# Side-chain changes in a nanobody designed against a Duganella DUF1311 protein

The target was a DUF1311 domain-containing protein from Duganella, possibly a single domain of it: MLAGLCAMQLGLAVAAESPALTDADRSAVKLGIRRDFLTAVSGACGRKFPEHASTYDSAVQAWRKTNEVRLKQADVLMVSRTSSDDARVMGPLLEEEKRTLQDWQTNKLGISQQKAPSMADCDKLYASLATLP

The starting binder was a nanobody, numbered sequentially along its chain: QVKLEESGGGSVQAGGSLRLSCAASGHISSLAVMGWFRQVPGKEREGVARISVRFGVLWYADSVRDRFTISQDNAKNTVYLQMNSLKLEDTAIYYCTLDPNLDFSVNEELIVWGQGTQVTVSS

Folding the sequences together gives this model.
Amino acid sequence: MLAGLCAMQLGLAVAAESPALTDADRSAVKLGIRRDFLTAVSGACGRKFPEHASTYDSAVQAWRKTNEVRLKQADVLMVSRTSSDDARVMGPLLEEEKRTLQDWQTNKLGISQQKAPSMADCDKLYASLATLP
Amino acid sequence: QVKLEESGGGSVQAGGSLRLSCAASGHISSLAVMGWFRQVPGKEREGVARISVRFGVLWYADSVRDRFTISQDNAKNTVYLQMNSLKLEDTAIYYCTLDPNLDFSVNEELIVWGQGTQVTVSS
């Protein structure tokens, strides 16, 4: 191990890239991305359909409370892991979560991303947060 | 309401360099992608370079790869486009864009566009 540490320290100089994320870290980062998506879409839907804006916001707030502990974990990771090499490690997680959200919207909710969202689309999305995979 | 403030641009001889800047004001989601499109009058807009604001993931059009570099200043919500080895065909109006990157609605209607900056490359 100590001889491996010296070789590993030379390998660490070569691998001075960001350390791998644990499965728990990856899950937390993707949850943070999900929060950002739900929050931004709630704003967009609420601006377009003001009479329902408080319903969308309340759904987001309830979802955030349910996930509060893991979201704090996500925040710590996302604040501390900001190097270009962190971006290379985390970039795939962004793409994975976006695909998950796109599949959920299309395949589970029947919401098309090829046209402007209707009020029914916004309502269904925020009534369906429990079905997020 | 997000606003984009563009600067840079102008005229340069072929082989020269220019640097464009774009500062976003207002709240910027961690999902946001900022970047540059360009348009030659009479032609469709084309993407030039984009960067994920939070995650630093980069994309370049093939025509500018290795000559243009997009970068960001995380603290200022500002992106830069360093344009080196400029060619006559790089002459266009360059628009800074901010894409909220939501994958929820028709994307072009959600994109915030700058006013555009003329870049002219002469021989």
């Amino acid at each position: 191990m100590l001889a491996g540490l010296c070789a590993m320290q030379l390998g660490l100089a070569v691998a001075a890239e960001s350390p791998a994320l644990t499965d728990a870290d990856r899950s937390a980062v993707k949850l943070g991305i999900r929060r950002d998506f739900l929050t931004a879409v709630s704003g967009a839907c609420g601006r377009k359909f003001p009479e329902h804006a408080s319903t969308y916001d309340s759904a987001v707030q309830a979802w955030r409370k349910t996930n509060e502990v893991r979201l704090k974990q996500a925040d710590v990771l996302m604040v501390s892991r900001t190097s270009s090499d962190d971006a290379r490690v985390m970039g795939p997680l962004l793409e994975e979560e976006k695909r998950t959200l796109q599949d959920w919207q299309t395949n589970k909710l029947g919401i098309s991303q090829q046209k402007a969202p209707s009020m029914a689309d916004c309502d269904k999305l925020y009534a369906s947060l429990a079905t997020l995979p | 309401q997000v606003k984009l403030e563009e600067s840079g641009g102008g005229s340069v001889q072929a082989g020269g360099s220019l640097r464009l800047s774009c500062a976003a004001s207002g709240h910027i989601s961690s999902l946001a992608v900022m970047g540059w499109f360009r348009q030659v009058p009479g032609k469709e807009r084309e993407g030039v370079a984009r960067i994920s604001v939070r995650f630093g993931v980069l994309w370049y059009a093939d025509s500018v790869r290795d000559r243009f570099t997009i970068s960001q200043d995380n603290a200022k919500n500002t992106v830069y486009l360093q344009m080196n080895s400029l060619k006559l065909e790089d002459t266009a109006i360059y628009y800074c864009t901010l894409d909220p990157n939501l994958d929820f609605s028709v994307n072009e209607e959600l994109i915030v566009w700058g006013q555009g900056t003329q870049v002219t490359v002469s021989s």

The site was largely helical. The binder's CDR1 lay against target Asp36 and Phe37, and CDR2 against a nonpolar patch including Met78, Met90 and Leu94. CDR3 reached target Lys98 and a hydrophobic surface around Val41 and the loop residue Pro117. All structures and effects on binding were computational predictions, not measurements.

Step 1. The binder received tyrosine in place of Phe55 (CDR2), which touched target Ile33, Met78, Met90 and Leu94, and glycine in place of Ser105 (CDR3), which touched target Pro117. The net prediction was improved binding, and both changes were carried forward. In a shifted pose, Tyr55 kept the ring's contacts and hydrogen-bonded to target Asp36, while the Gly105 backbone bonded to target Gln113. Binder Arg54 gained a salt bridge to Asp36. Either change could have been responsible.

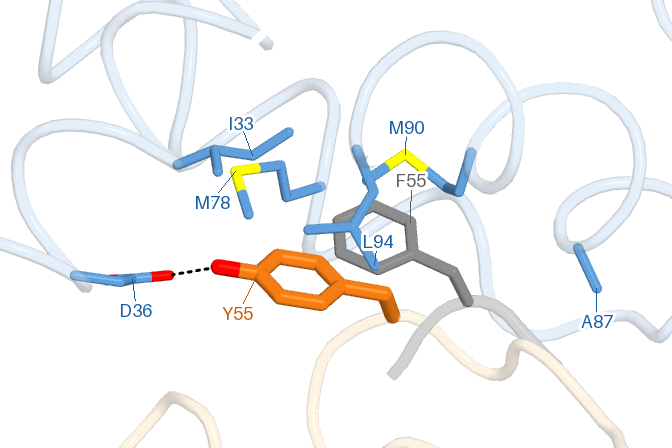
Tyrosine in place of Phe55 near target Ile33, Asp36, Met78 and Met90, with the old side chain gray, the new one orange and target residues blue. The close-ups each come from a single predicted structure, whose polar contacts are dashed; the text goes by what most predictions agree on, which may be fewer bonds.

Step 2. In CDR1, histidine was put in place of Ser29, which grazed target Ala40, and isoleucine in place of Ser30, which rested against target Asp36. Predicted binding was weaker than for the best design so far, and the pair was set aside. His29 only brushed target Arg47, and Ile30 stayed on Asp36. The pose moved and binder Phe104 left target Val41 and Cys45, which may explain the loss.

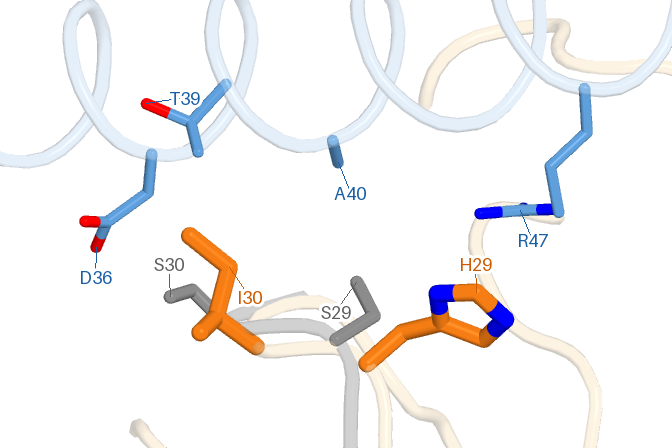
Histidine and isoleucine in place of Ser29 and Ser30, with target Asp36, Ala40 and Arg47.

Step 3. Tryptophan was tried in place of Phe104 (CDR3), which nestled among target Val41, Cys45, Ile111, Pro117, Asp121, Cys122 and Leu125. Modelled affinity fell below that of the best design so far, so phenylalanine stayed. The binder shifted, leaving Trp104 only glancing contact with target Phe37, Gln105 and Gln113. The larger ring probably did not fit the pocket.

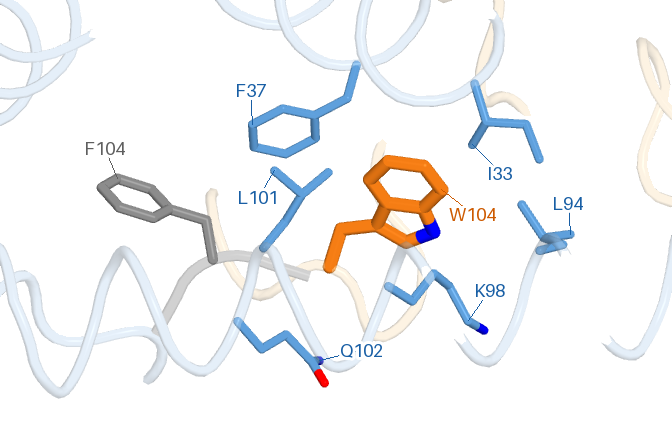
Tryptophan in place of Phe104 near target Phe37, Leu94 and Lys98, with the old binder laid onto the new pose.

Step 4. The next variant had glycine in place of Leu31 (CDR1), which lay against target Asp36 and Phe37, and asparagine in place of Gly56 (CDR2), which skimmed target Ala87. It showed greatly reduced predicted binding and was discarded. No reliable pose emerged. Removing the leucine's nonpolar surface was one plausible cause, and losing flexibility at position 56 another.

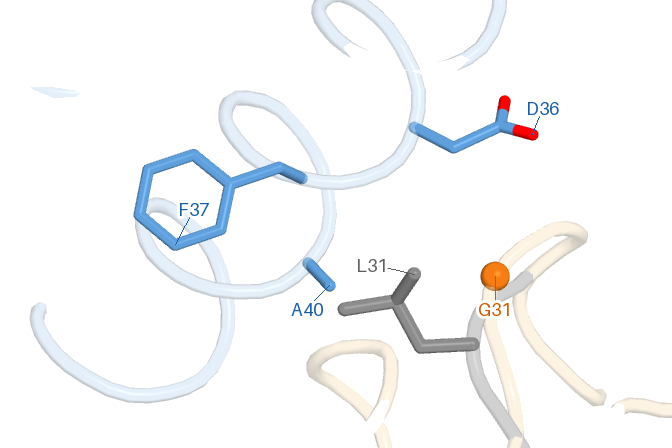
Glycine in place of Leu31, with target Asp36, Phe37 and Ala40.

Step 5. Glutamine was put in place of Arg54 (CDR2), which paired with target Asp36 while lying near the like-charged Arg35, and serine in place of Gly105, whose backbone bonded to target Gln113. With these changes, recognition was expected to deteriorate sharply, and neither was kept. The binder could not be placed with confidence. Neutral glutamine cannot form the salt bridge, but the return to serine may also have contributed.

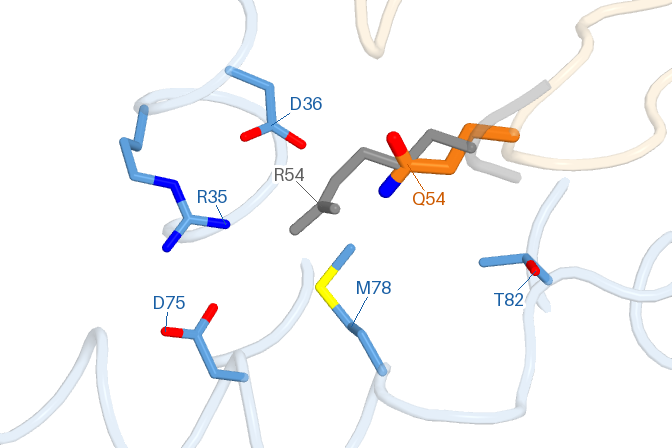
Glutamine in place of Arg54, with target Arg35, Asp36 and Met78.

Step 6. Leucine in place of Gly56, beside target Ala87, was combined with methionine in place of Val106 (CDR3), which touched target Gln114 and Lys115 and bonded to the latter backbone to backbone. On balance, the prediction was poorer binding, and both were dropped. Leu56 reached target Thr82, and Met106 moved to target Val41, Pro117 and Leu125. The shift cost binder Asp103 its bonds to target Lys98 and Gln105, perhaps outweighing the new packing.

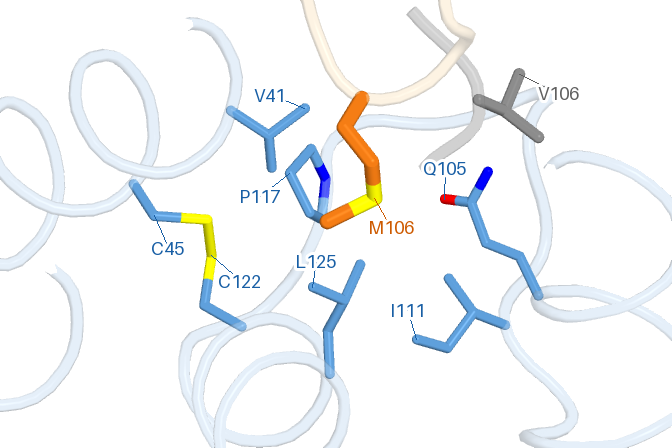
Methionine in place of Val106 near target Val41, Pro117 and Leu125, with the old binder laid onto the new pose.

Step 7. Glutamate alone was tried in place of Val106, against target Gln114 and Lys115. Computed binding was about the same, and valine was retained. Glu106 preserved those contacts and added a backbone bond to target Gln113. The position seemed to work mainly through its main chain.

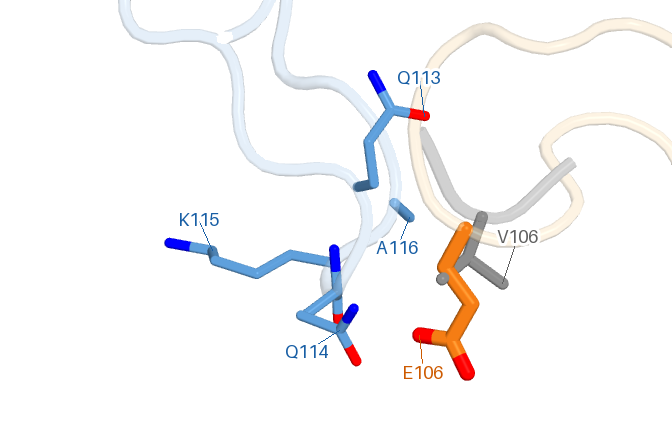
Glutamate in place of Val106, with target Gln113, Gln114 and Lys115.

Step 8. Histidine in place of Ser29 and isoleucine in place of Ser30 were joined by phenylalanine in place of Leu31, the old residues lying along target Asp36, Phe37 and Ala40. Predicted affinity fell far below that of the best design so far, and the set was rejected. His29 met Ala40, Ile30 stayed on Asp36, and Phe31 added target Ile33 to the leucine's contacts. Phenylalanine evidently deepened the loss of step 2, possibly because the shifted pose broke the salt bridge from binder Arg54 to Asp36.

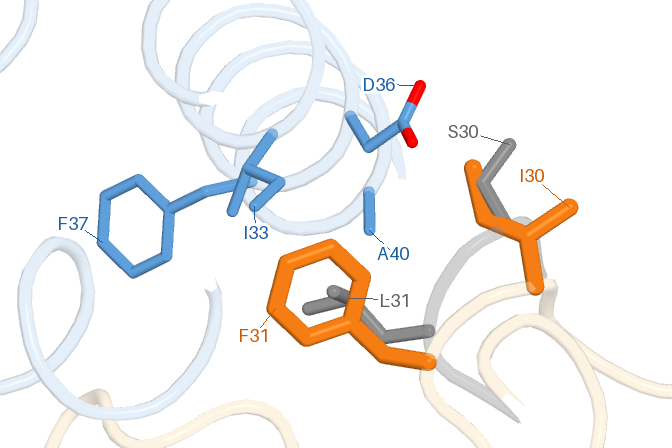
Phenylalanine and isoleucine in place of Leu31 and Ser30, with target Ile33, Asp36 and Phe37.

Step 9. The binder received tryptophan in place of Tyr55, tyrosine in place of Asp103 (CDR3) and valine in place of Gly105. The old residues bonded, respectively, to target Asp36, to Lys98 and Gln105, and to Gln113. The variant showed much weaker predicted binding and was abandoned. Its position on the target was uncertain. Added bulk or the lost salt bridge to Lys98 could have been responsible.

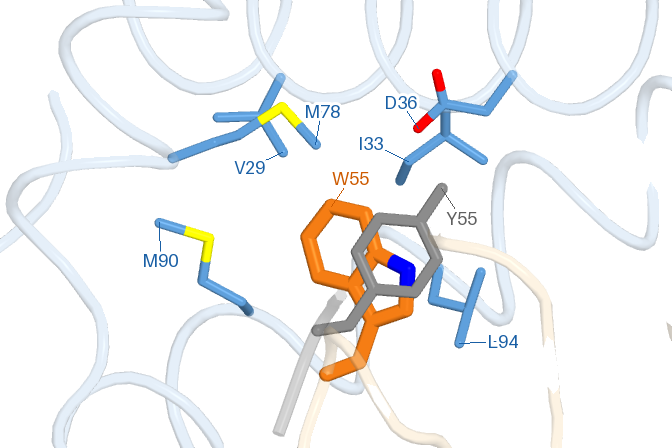
Tryptophan in place of Tyr55, with target Ile33, Asp36, Met78 and Met90.

Step 10. Threonine was put in place of Val57 (CDR2), which touched target Met90 and Gly91. With this change, recognition was expected to worsen greatly, so valine stayed. No dependable pose was obtained. The two residues are similar in shape, suggesting that a hydroxyl was poorly tolerated at this nonpolar contact.

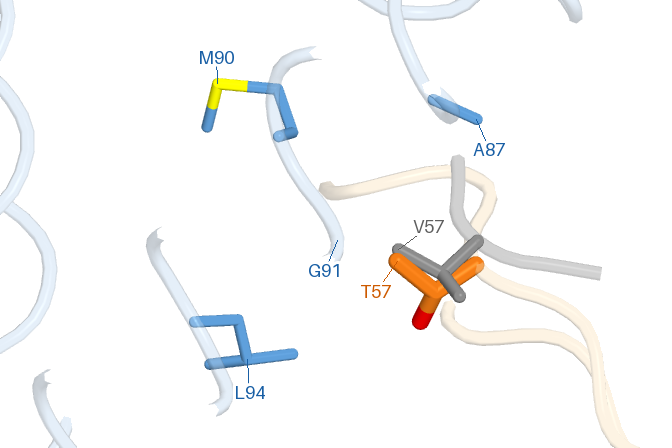
Threonine in place of Val57, with target Met90, Gly91 and Leu94.

Step 11. Tryptophan in place of Leu31, against target Asp36 and Phe37, was paired with asparagine in place of Val106, against target Gln114 and Lys115. Overall, predicted binding was essentially unaffected, and neither was adopted. Trp31 additionally reached target Ile33, Ala40, Leu94 and Lys98, while Asn106 kept the backbone bond to Lys115. Position 31 could apparently hold a large ring, so size alone did not explain step 8.

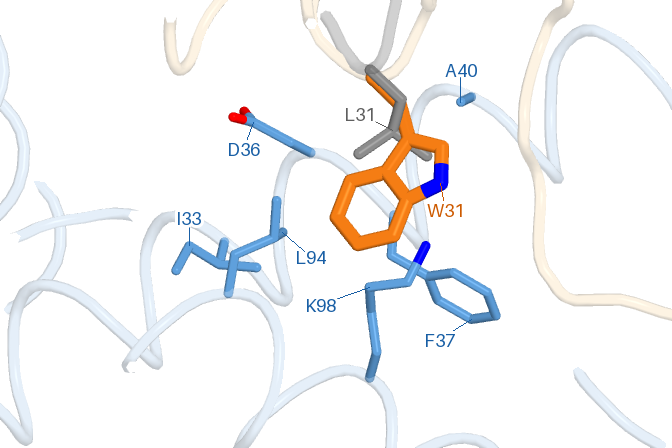
Tryptophan in place of Leu31, with target Ile33, Phe37, Leu94 and Lys98.

Step 12. The changes were methionine in place of Arg54, isoleucine in place of Val57 and glycine in place of Phe104. The old residues engaged target Asp36, Met90 and the Val41 pocket, respectively. Modelled binding was far weaker, and none was kept. The complex could not be modelled reliably. Emptying the pocket and removing a salt bridge were both likely costs.

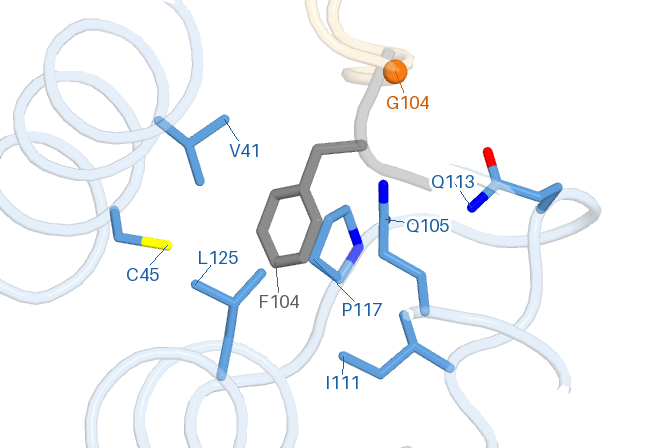
Glycine in place of Phe104 near target Val41, Cys45 and Pro117, with the variant laid onto the earlier pose.

Step 13. Histidine in place of Ser29 and isoleucine in place of Ser30, near target Ala40 and Asp36, were combined with phenylalanine in place of Glu109 (CDR3), which formed a salt bridge with target Arg47. Predicted affinity improved over the best design so far, and all three were carried forward. Phe109 lay against target Ala44, Cys45, Lys48 and Pro117. In the shifted pose, His29 met target Asp36, Ile30 met target Met78, and binder His27 bonded to Asp36. Only Phe109 distinguished this variant from step 2, so its nonpolar packing probably drove the gain.

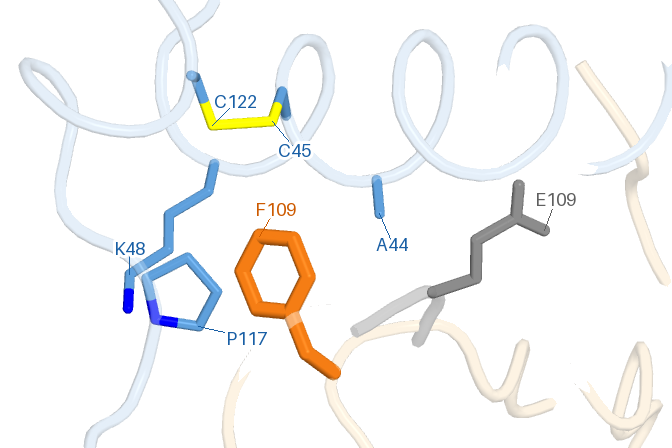
Phenylalanine in place of Glu109 near target Ala44, Cys45, Lys48 and Pro117, with the old binder laid onto the new pose.

Step 14. The binder received arginine in place of His27 (CDR1), phenylalanine in place of Asp103 and leucine in place of Phe109. The old residues engaged target Asp36, Lys98 and the Ala44 patch, respectively. The variant showed severely reduced predicted binding and was discarded. No credible pose was found. As in step 9, a ring had replaced the charge facing Lys98, though neither step isolated that change.

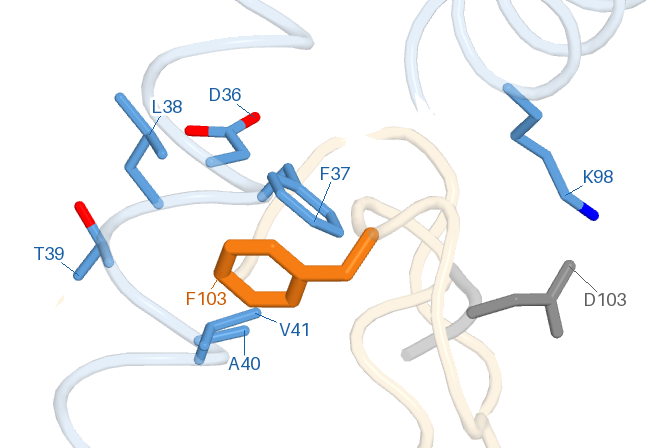
Phenylalanine in place of Asp103 near target Phe37, Val41 and Lys98, with the variant laid onto the earlier pose.

Step 15. Leucine in place of Phe104, the pocket residue, was combined with arginine in place of Leu110 (CDR3), which touched target Val41. With these changes, recognition was expected to decline steeply, and both were rejected. The binder's placement was unresolved. Leucine may have underfilled the pocket, or arginine may have brought charge onto a hydrophobic surface.

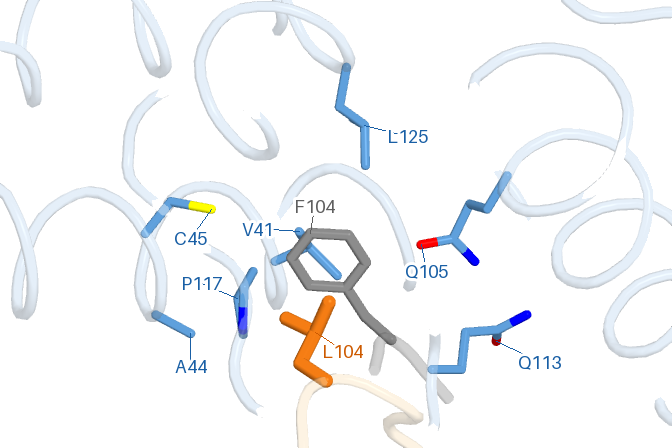
Leucine in place of Phe104, with target Val41, Cys45, Pro117 and Leu125.

Step 16. Arginine was tried in place of Tyr55, which by then rested against target Asp86 and Ala87. The resulting prediction was improved binding, and the change was carried forward. Arg55 made no persistent target contact, although binder Asn101 gained a hydrogen bond to target Lys98. Attraction to the nearby Asp86 was conceivable, but the contacts did not explain the gain.

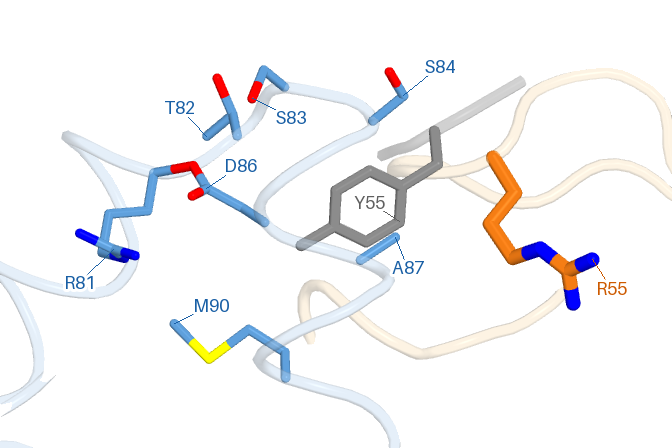
Arginine in place of Tyr55, with target Thr82, Ser83, Asp86 and Ala87.

Step 17. Tyrosine was put in place of Phe109, which touched target Ala44, Cys45, Lys48 and Pro117. Predicted binding was far weaker, so phenylalanine stayed. Tyr109 bonded to the Ala44 backbone but lost Cys45, and binder Asn101 lost its bond to target Lys98. Accommodating the hydroxyl probably disturbed the ring's seating and the surrounding loop.

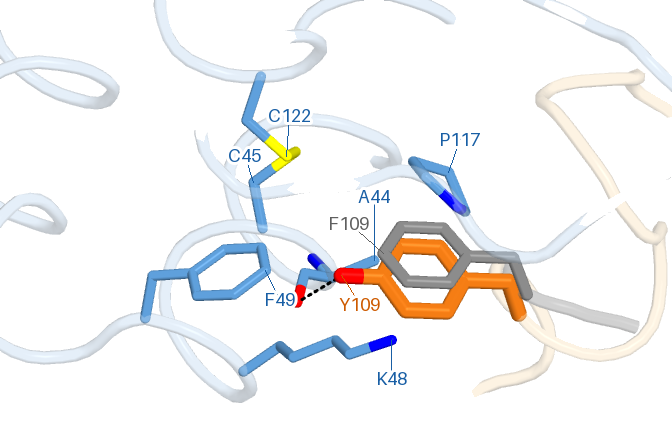
Tyrosine in place of Phe109, with target Ala44, Cys45, Lys48 and Pro117.

The best design overall came from step 16 and carried His29, Ile30, Arg55, Gly105 and Phe109. It was predicted to bind far better than the starting nanobody, with moderate confidence in its interface.

Its sequence was: QVKLEESGGGSVQAGGSLRLSCAASGHIHILAVMGWFRQVPGKEREGVARISVRRGVLWYADSVRDRFTISQDNAKNTVYLQMNSLKLEDTAIYYCTLDPNLDFGVNEFLIVWGQGTQVTVSS

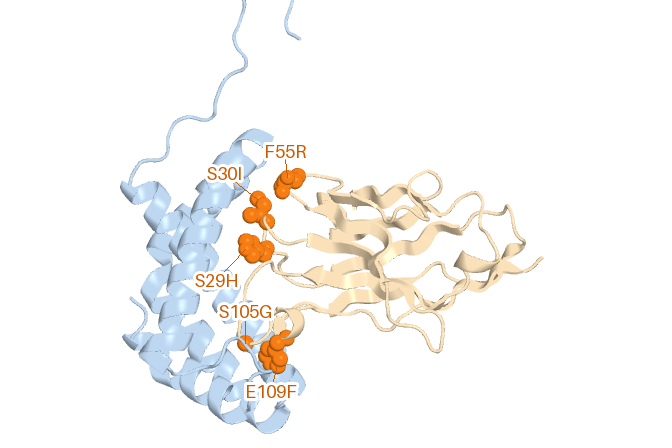
The final complex, with the target pale blue, the binder pale orange and side chains differing from the start as orange spheres.

The predictions favored an interface carried by CDR3, with phenylalanine at binder position 104 in the pocket of target Val41, Cys45 and Leu125, and another at 109 against target Ala44 and Pro117. They also favored keeping nonpolar binder residues at 31, 57 and 110, along with Asp103 facing target Lys98 and Arg54 near a target aspartate (finally Asp86), although only position 57 among these was tested alone. Binder position 106 tolerated polar side chains while its backbone stayed paired with target Lys115, and position 55 favored arginine in the final pose. The clearest things to avoid were a larger ring at 104 and an added hydroxyl at 57 or 109.